User: What is the target, and where is its binding site?

Reply: It is a bacteriocin immunity protein from a hydrothermal vent metagenome. The site is mostly helical, mixing lysines with hydrophobic and polar side chains. All structures and binding outcomes here are computed predictions, not measurements.

User: The target sequence is: MPTKESVEYEWETLIQRLRNREATTQELQETLALLLKYHAKVPKKLDEKYAELFLLLCNHPNTNKKLIIDFDKALERKNPDSVKAINKALMQGLNARG

The starting minibinder, 85 residues long, is: GKESKESTAEALKRFSARLFRRLIRFLTWDDDFFGGASAEELEEFERAMEEAVEEAAKSKSEDDATTAFVKILKEFLDKLDEDSD

This is the structural model for those sequences.
Amino acid sequence: MPTKESVEYEWETLIQRLRNREATTQELQETLALLLKYHAKVPKKLDEKYAELFLLLCNHPNTNKKLIIDFDKALERKNPDSVKAINKALMQGLNARG
Amino acid sequence: GKESKESTAEALKRFSARLFRRLIRFLTWDDDFFGGASAEELEEFERAMEEAVEEAAKSKSEDDATTAFVKILKEFLDKLDEDSD
């Protein structure tokens, strides 16, 4: 019987943590680590899920340059065939910063 | 009159200049960007980005230009981290 703990690591649960405008920088870092652990497969073409992820990360009040770049590097390392799509998502997130 | 059609190379060069400005805003986010790099490192980065703008006029797409610029950004940040020894 699956436990409730596996629900904690579902995509939607982790994305809601990024949507929380009150999340601390530490909480963002922890959420990104879980995304890298459980959801690190990125398609070769831009995926709406990962485009939204970068939008949320880049526009969060408690994000910073290191969080964004470290996450991008780690995601590219796990997806060497998808670098173009990942970089497009990163730039879309950075372009949306107001 | 009709709006003049811009060449593909000119459109990509303009796109790349906008990308460069966006990456500079990202790097200067908290005003300590230049405090972490030597004058020589900043000159090397600026030269690399200027070369990338010119090379982008020869690229095949906006996505290829974006990938090239993000690569230069990450290489620069990696060099700054290495100098922290």

Mutations are always in the binder, and the residues they contact are the target's. R22 in helix 1 hydrogen-bonds to N95, loop residue F33 grazes K65, and T67 in helix 3 skims V83, K84 and N87. Would R22K+F33T+T67D tighten or loosen the grip?

Reply: Tighten it, the prediction says, making this mutant the incumbent, the best design so far and the base for further mutations. K22 rests against N95, T33 meets N64 and K66, and D67 touches K84 and hydrogen-bonds to N87. Target K65 trades bonds to binder L27 and D30 for one to W29's backbone. An acid plausibly suits the K84 neighborhood, but no mutation earns sole credit.

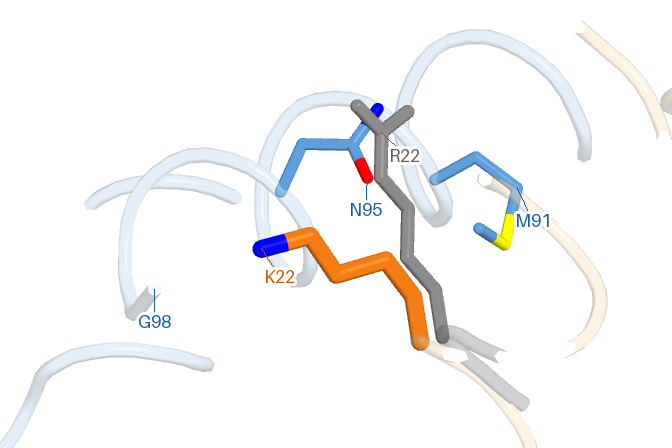
R22K near target M91, N95 and G98, with the old side chain gray, the new one orange and target residues blue. These views use one predicted model apiece and draw its polar contacts as dashes; only those that persist from model to model count as bonds in the text.

User: In helix 1, L23 lies against M91 and R25 brushes G98. How do you rate L23Y+R25F?

Reply: Very harmful, most likely. No reliable binding pose emerges; tyrosine may fit poorly against M91, though R25F could also be responsible.

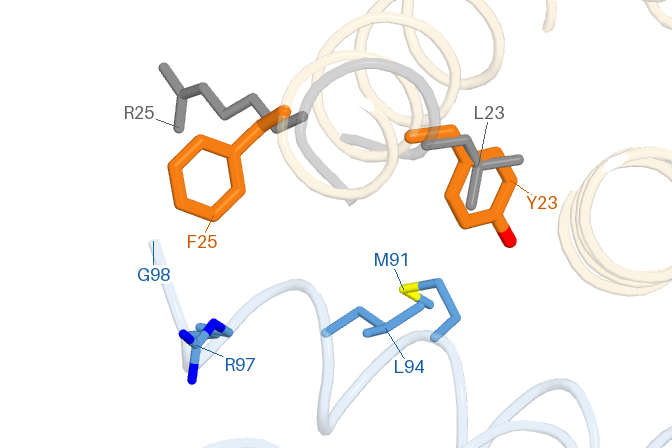
L23Y+R25F near target M91, L94, R97 and G98.

User: F26 in helix 1 nestles against K65, I69 and L94, while D64 in helix 3 salt-bridges K84. Where does F26Y+D64P land relative to the incumbent?

Reply: Far below it in predicted binding, with no dependable placement. The hydroxyl may be unwelcome in a greasy patch, and proline cannot form the salt bridge.

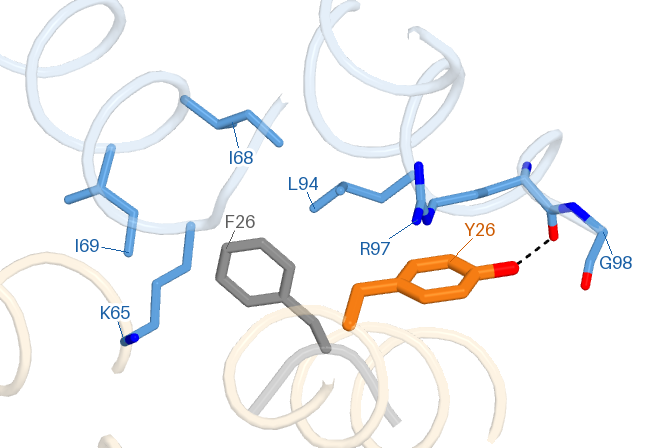
F26Y beside target K65, I68, I69 and L94.

User: In the loop, D31 touches N64 and both hydrogen-bonds and salt-bridges to K65, while F34 covers K65, K66 and I69. D63 in helix 3 pairs with K88. Any binding benefit from D31L+F34M+D63G?

Reply: None. It is a large predicted liability, and the pose is uncertain. Removing two acids that face lysines is a plausible cause.

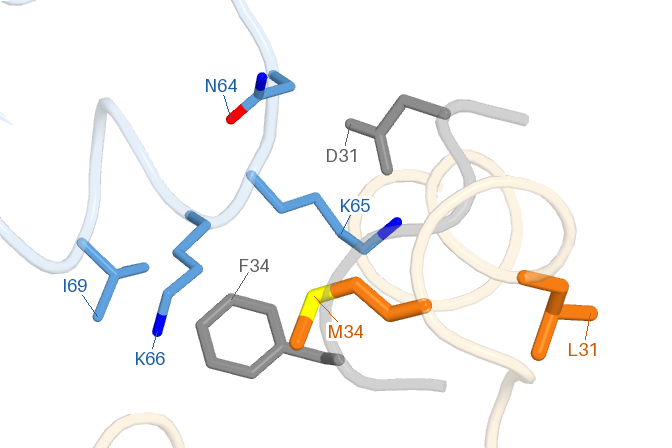
D31L+F34M laid onto the earlier design's pose, near target N64, K65, K66 and I69.

User: L19 in helix 1 grazes M91 and N95; in helix 3, D64 pairs with K84 and T66 contacts M91. Would L19I+D64M+T66N tighten or loosen the grip?

Reply: Loosen it, as modelled. I19 sits against M91 and N95, but M64 loses K84, N66 hardly reaches M91, and D67 loses its bond to N87. The helix 3 losses probably outweigh the added packing.

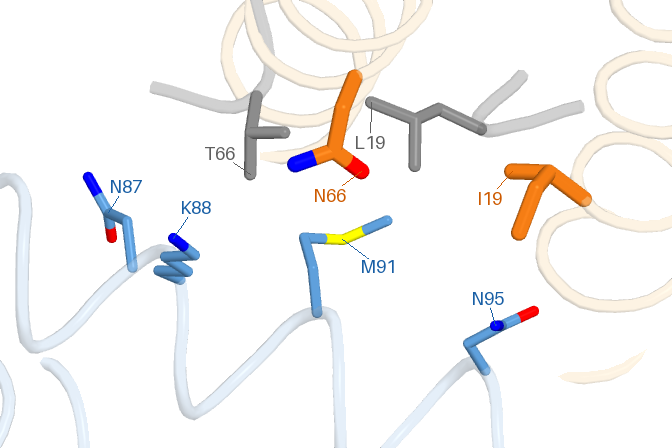
L19I+T66N near target N87, K88, M91 and N95.

User: In helix 1, K22 touches N95 and L27 skims K65, while D64 still bridges to K84. Rate K22L+L27E+D64Q.

Reply: Strongly harmful, most likely. Losing the K84 charge pair may contribute, but there is no trustworthy pose to inspect.

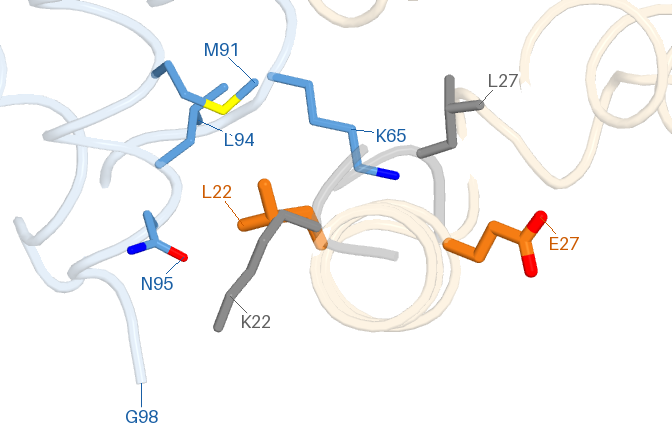
K22L+L27E near target K65, M91, L94 and N95.

User: L19 lightly touches M91 and N95, and loop residues D31 and F34 both engage K65 and its neighbors. Where does L19D+D31E+F34Y land?

Reply: Far below the incumbent, by prediction. D19 only grazes N95, and neither E31 nor Y34 holds a steady contact. Glutamate keeps the charge, but its extra length may disrupt the loop's fit.

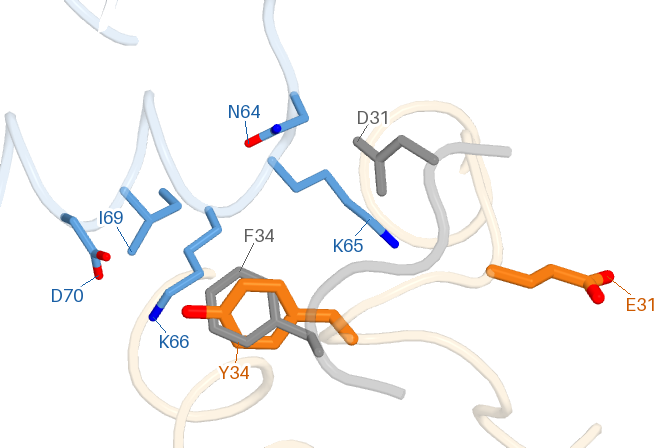
D31E+F34Y beside target N64, K65, K66 and I69.

User: R25 just reaches G98, and F26 lies against K65, I69 and L94. Any benefit from R25Y+F26L?

Reply: None; expected binding is much worse, with no convincing pose. Leucine may not fill the ring's space, although R25Y clouds that inference.

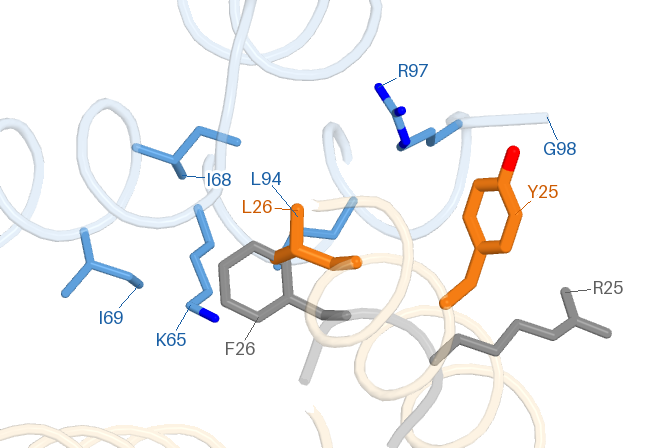
R25Y+F26L near target K65, I69, L94 and G98.

User: In helix 3, D64 salt-bridges K84 and D81 salt-bridges K66. Would D64E+D81Q tighten or loosen the grip?

Reply: Loosen it greatly, in the prediction. Q81 hydrogen-bonds to D70 and K73, but E64 has no lasting contact, and binder W29 and D63 lose some packing. The new bonds apparently cannot replace two salt bridges.

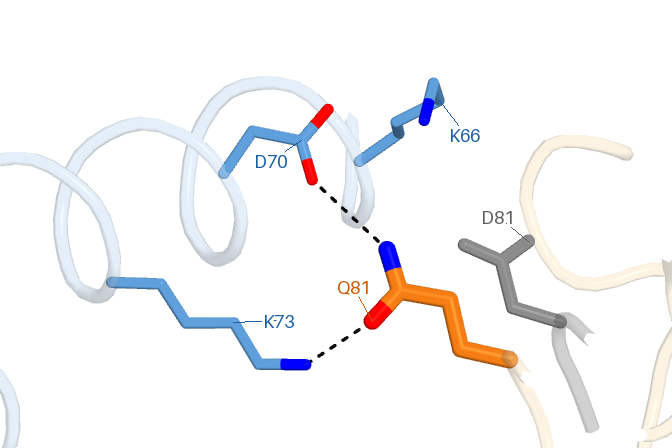
D81Q near target K66, D70 and K73.

User: F34 covers K65, K66 and I69, while E46 in helix 2 has no steady partner. Rate F34Y+E46I.

Reply: Neutral, most likely, so the incumbent stays. Y34 keeps those contacts and I46 remains off the interface. The hydroxyl seems tolerated, which points toward L19D or D31E in the earlier triple mutant.

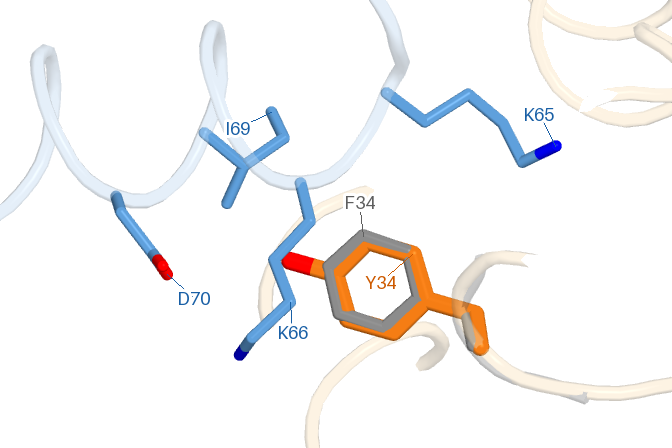
F34Y beside target K65, K66, I69 and D70.

User: L23 rests on M91, and D31 holds N64 and K65. Where does L23F+D31E land?

Reply: Far below the incumbent in computed binding, without a reliable pose. Both mutations keep the general chemistry while adding size, so fit may matter at either position.

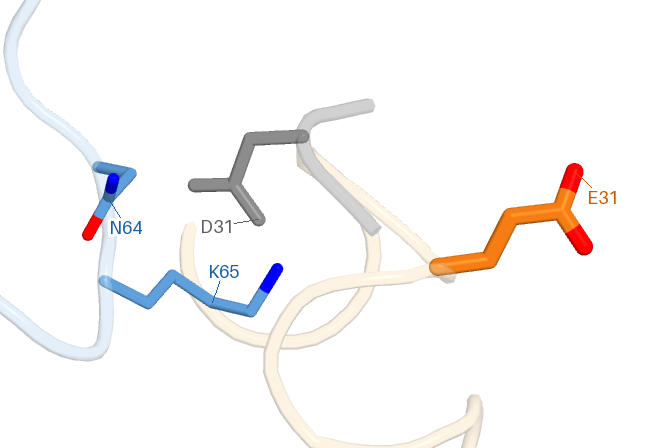
D31E laid onto the earlier design's pose, beside target N64 and K65.

User: L19 only brushes M91 and N95, and E41 in helix 2 has no stable contact. Any benefit from L19N+E41D?

Reply: Yes, a predicted benefit, and this becomes the incumbent. N19 packs against M91 and hydrogen-bonds to N95. K22 gains a bond to R97's backbone and F26 reaches I68, while W29 releases I68 and L94. Pairing amide with amide at N95 is the likeliest reason, though N19's effect is not isolated.

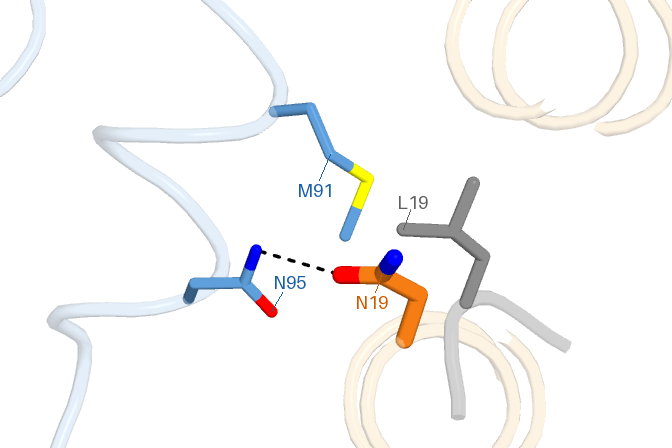
L19N beside target M91 and N95.

User: Loop residue T33 touches N64 and K66, and D78 in helix 3 salt-bridges K73. Would T33S+D78Y tighten or loosen the grip?

Reply: Loosen it sharply, as computed. S33 adds hydrogen bonds to the K65 and K66 backbone, and Y78 lies against I69 and K73, but the salt bridge disappears and F34 leaves I69. Those losses may matter more than the gains.

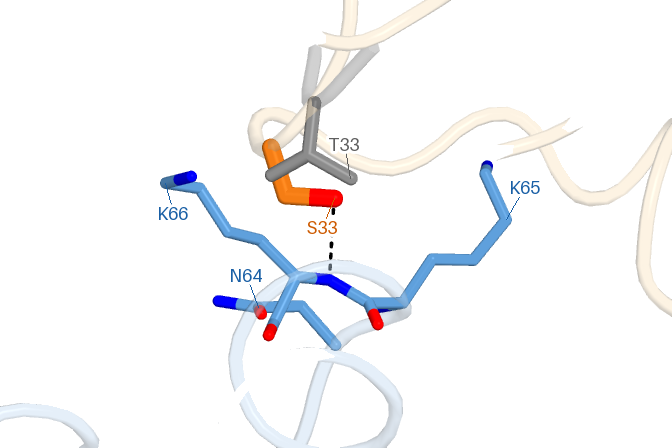
T33S beside target N64, K65 and K66.

User: Neither binder D32 in the loop nor F69 in helix 3 steadily touches the target. Rate D32G+F69V.

Reply: Beneficial, most likely, and both are carried forward. Neither new residue makes steady contact, and K22 loses its bond to R97, so the contacts do not explain the gain.

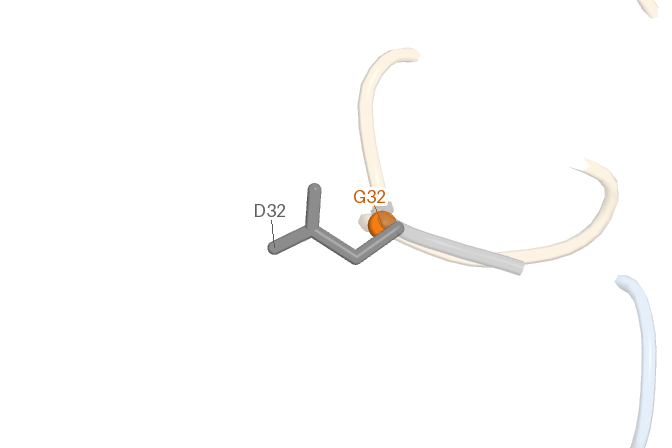
D32G, with no target residue close enough to draw.

User: L23 contacts M91 and R25 grazes G98. Loop residue W29 spans T63, N64, K65 and R97, its backbone bonding to K65. Where does L23M+R25I+W29D land?

Reply: Far below the incumbent, by prediction, with no settled pose. A small acid probably cannot replace tryptophan's broad surface, though the other mutations may contribute.

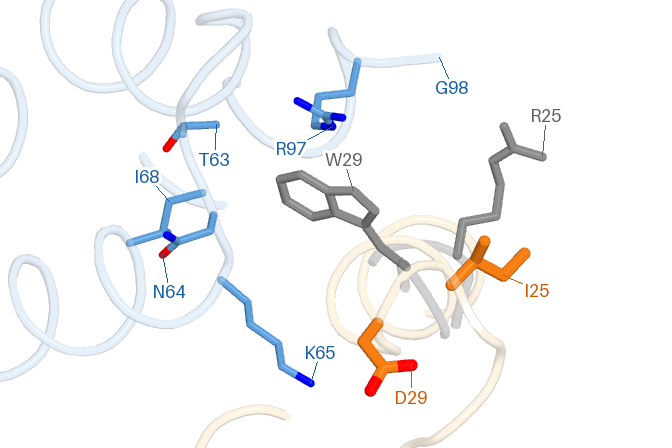
R25I+W29D near target T63, N64, K65, R97 and G98.

User: L12 in helix 1 and G36 in the loop both lack steady target contacts. Any benefit from L12F+G36P?

Reply: Yes, a modelled benefit, giving a new incumbent. Both stay off the interface, yet K22 regains R97, T33's backbone bonds to K65, and K74 reaches I69, while D81 loses its K66 bridge. Better internal packing or a stiffer loop might be responsible.

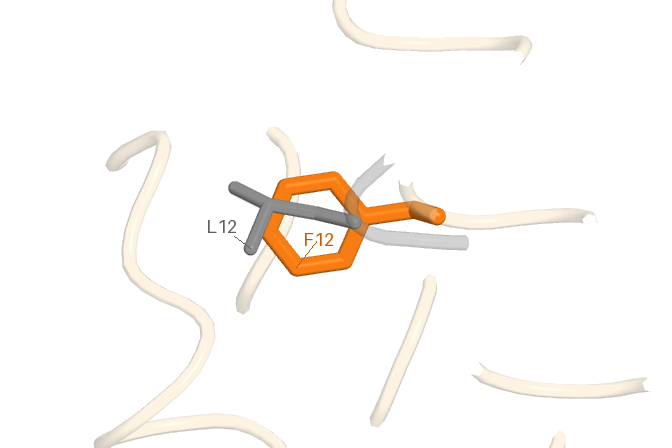
L12F, with no target residue within drawing range.

User: In this incumbent, F34 still covers K65, K66 and I69, and E46 has no steady partner. Would F34Y+E46I now tighten or loosen the grip?

Reply: Neither, according to the prediction, so it is not kept. Y34 retains K65 and K66 but loses I69, and I46 adds no contact. Either ring seems to serve here.

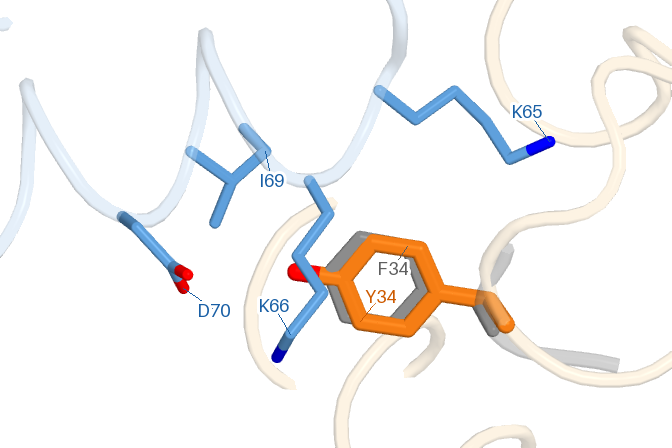
F34Y near target K65, K66, I69 and D70.

User: Which design is best overall?

Reply: The one carrying L12F+L19N+R22K+D32G+F33T+G36P+E41D+T67D+F69V. Its predicted binding is far better than the start's, and its interface is modelled with confidence.

Its sequence is: GKESKESTAEAFKRFSARNFRKLIRFLTWDDGTFGPASAEDLEEFERAMEEAVEEAAKSKSEDDATDAVVKILKEFLDKLDEDSD

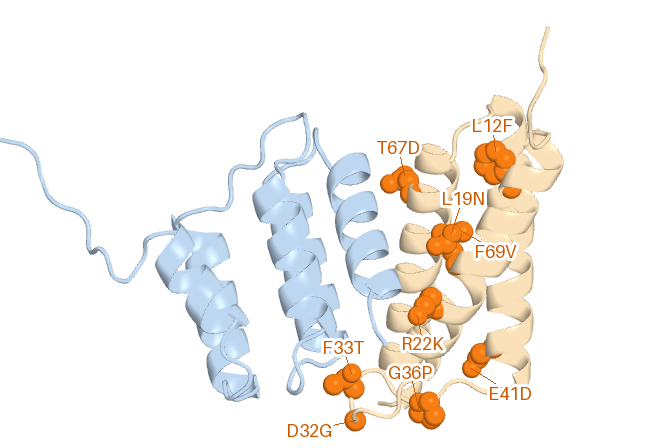
The final complex, with the target pale blue, the binder pale orange and side chains that differ from the start as orange spheres.

User: What does this target want from a binder?

Reply: The predictions favor a hydrophobic center: binder L23, T66 and V70 against target M91, binder F26 against target I68, I69 and L94, and binder L77 against target I69. Around target N64, K65 and K66, they favor a binder loop with aromatic W29 and F34, small polar T33 and the short acid D31.

Charge pairing surrounds that center. Binder D63, D64 and D78 meet target K88, K84 and K73 respectively, and binder K74 meets target D72 and E76. Short polar side chains, binder N19 and D67, hydrogen-bond to target N95 and N87.

The predictions disfavor removing the lysine-facing aspartates, lengthening binder D31 or D64 to glutamate, and replacing binder L23, F26 or W29. Positions off the interface are worth varying too. Since every mutant combines mutations, each single-position preference remains an inference.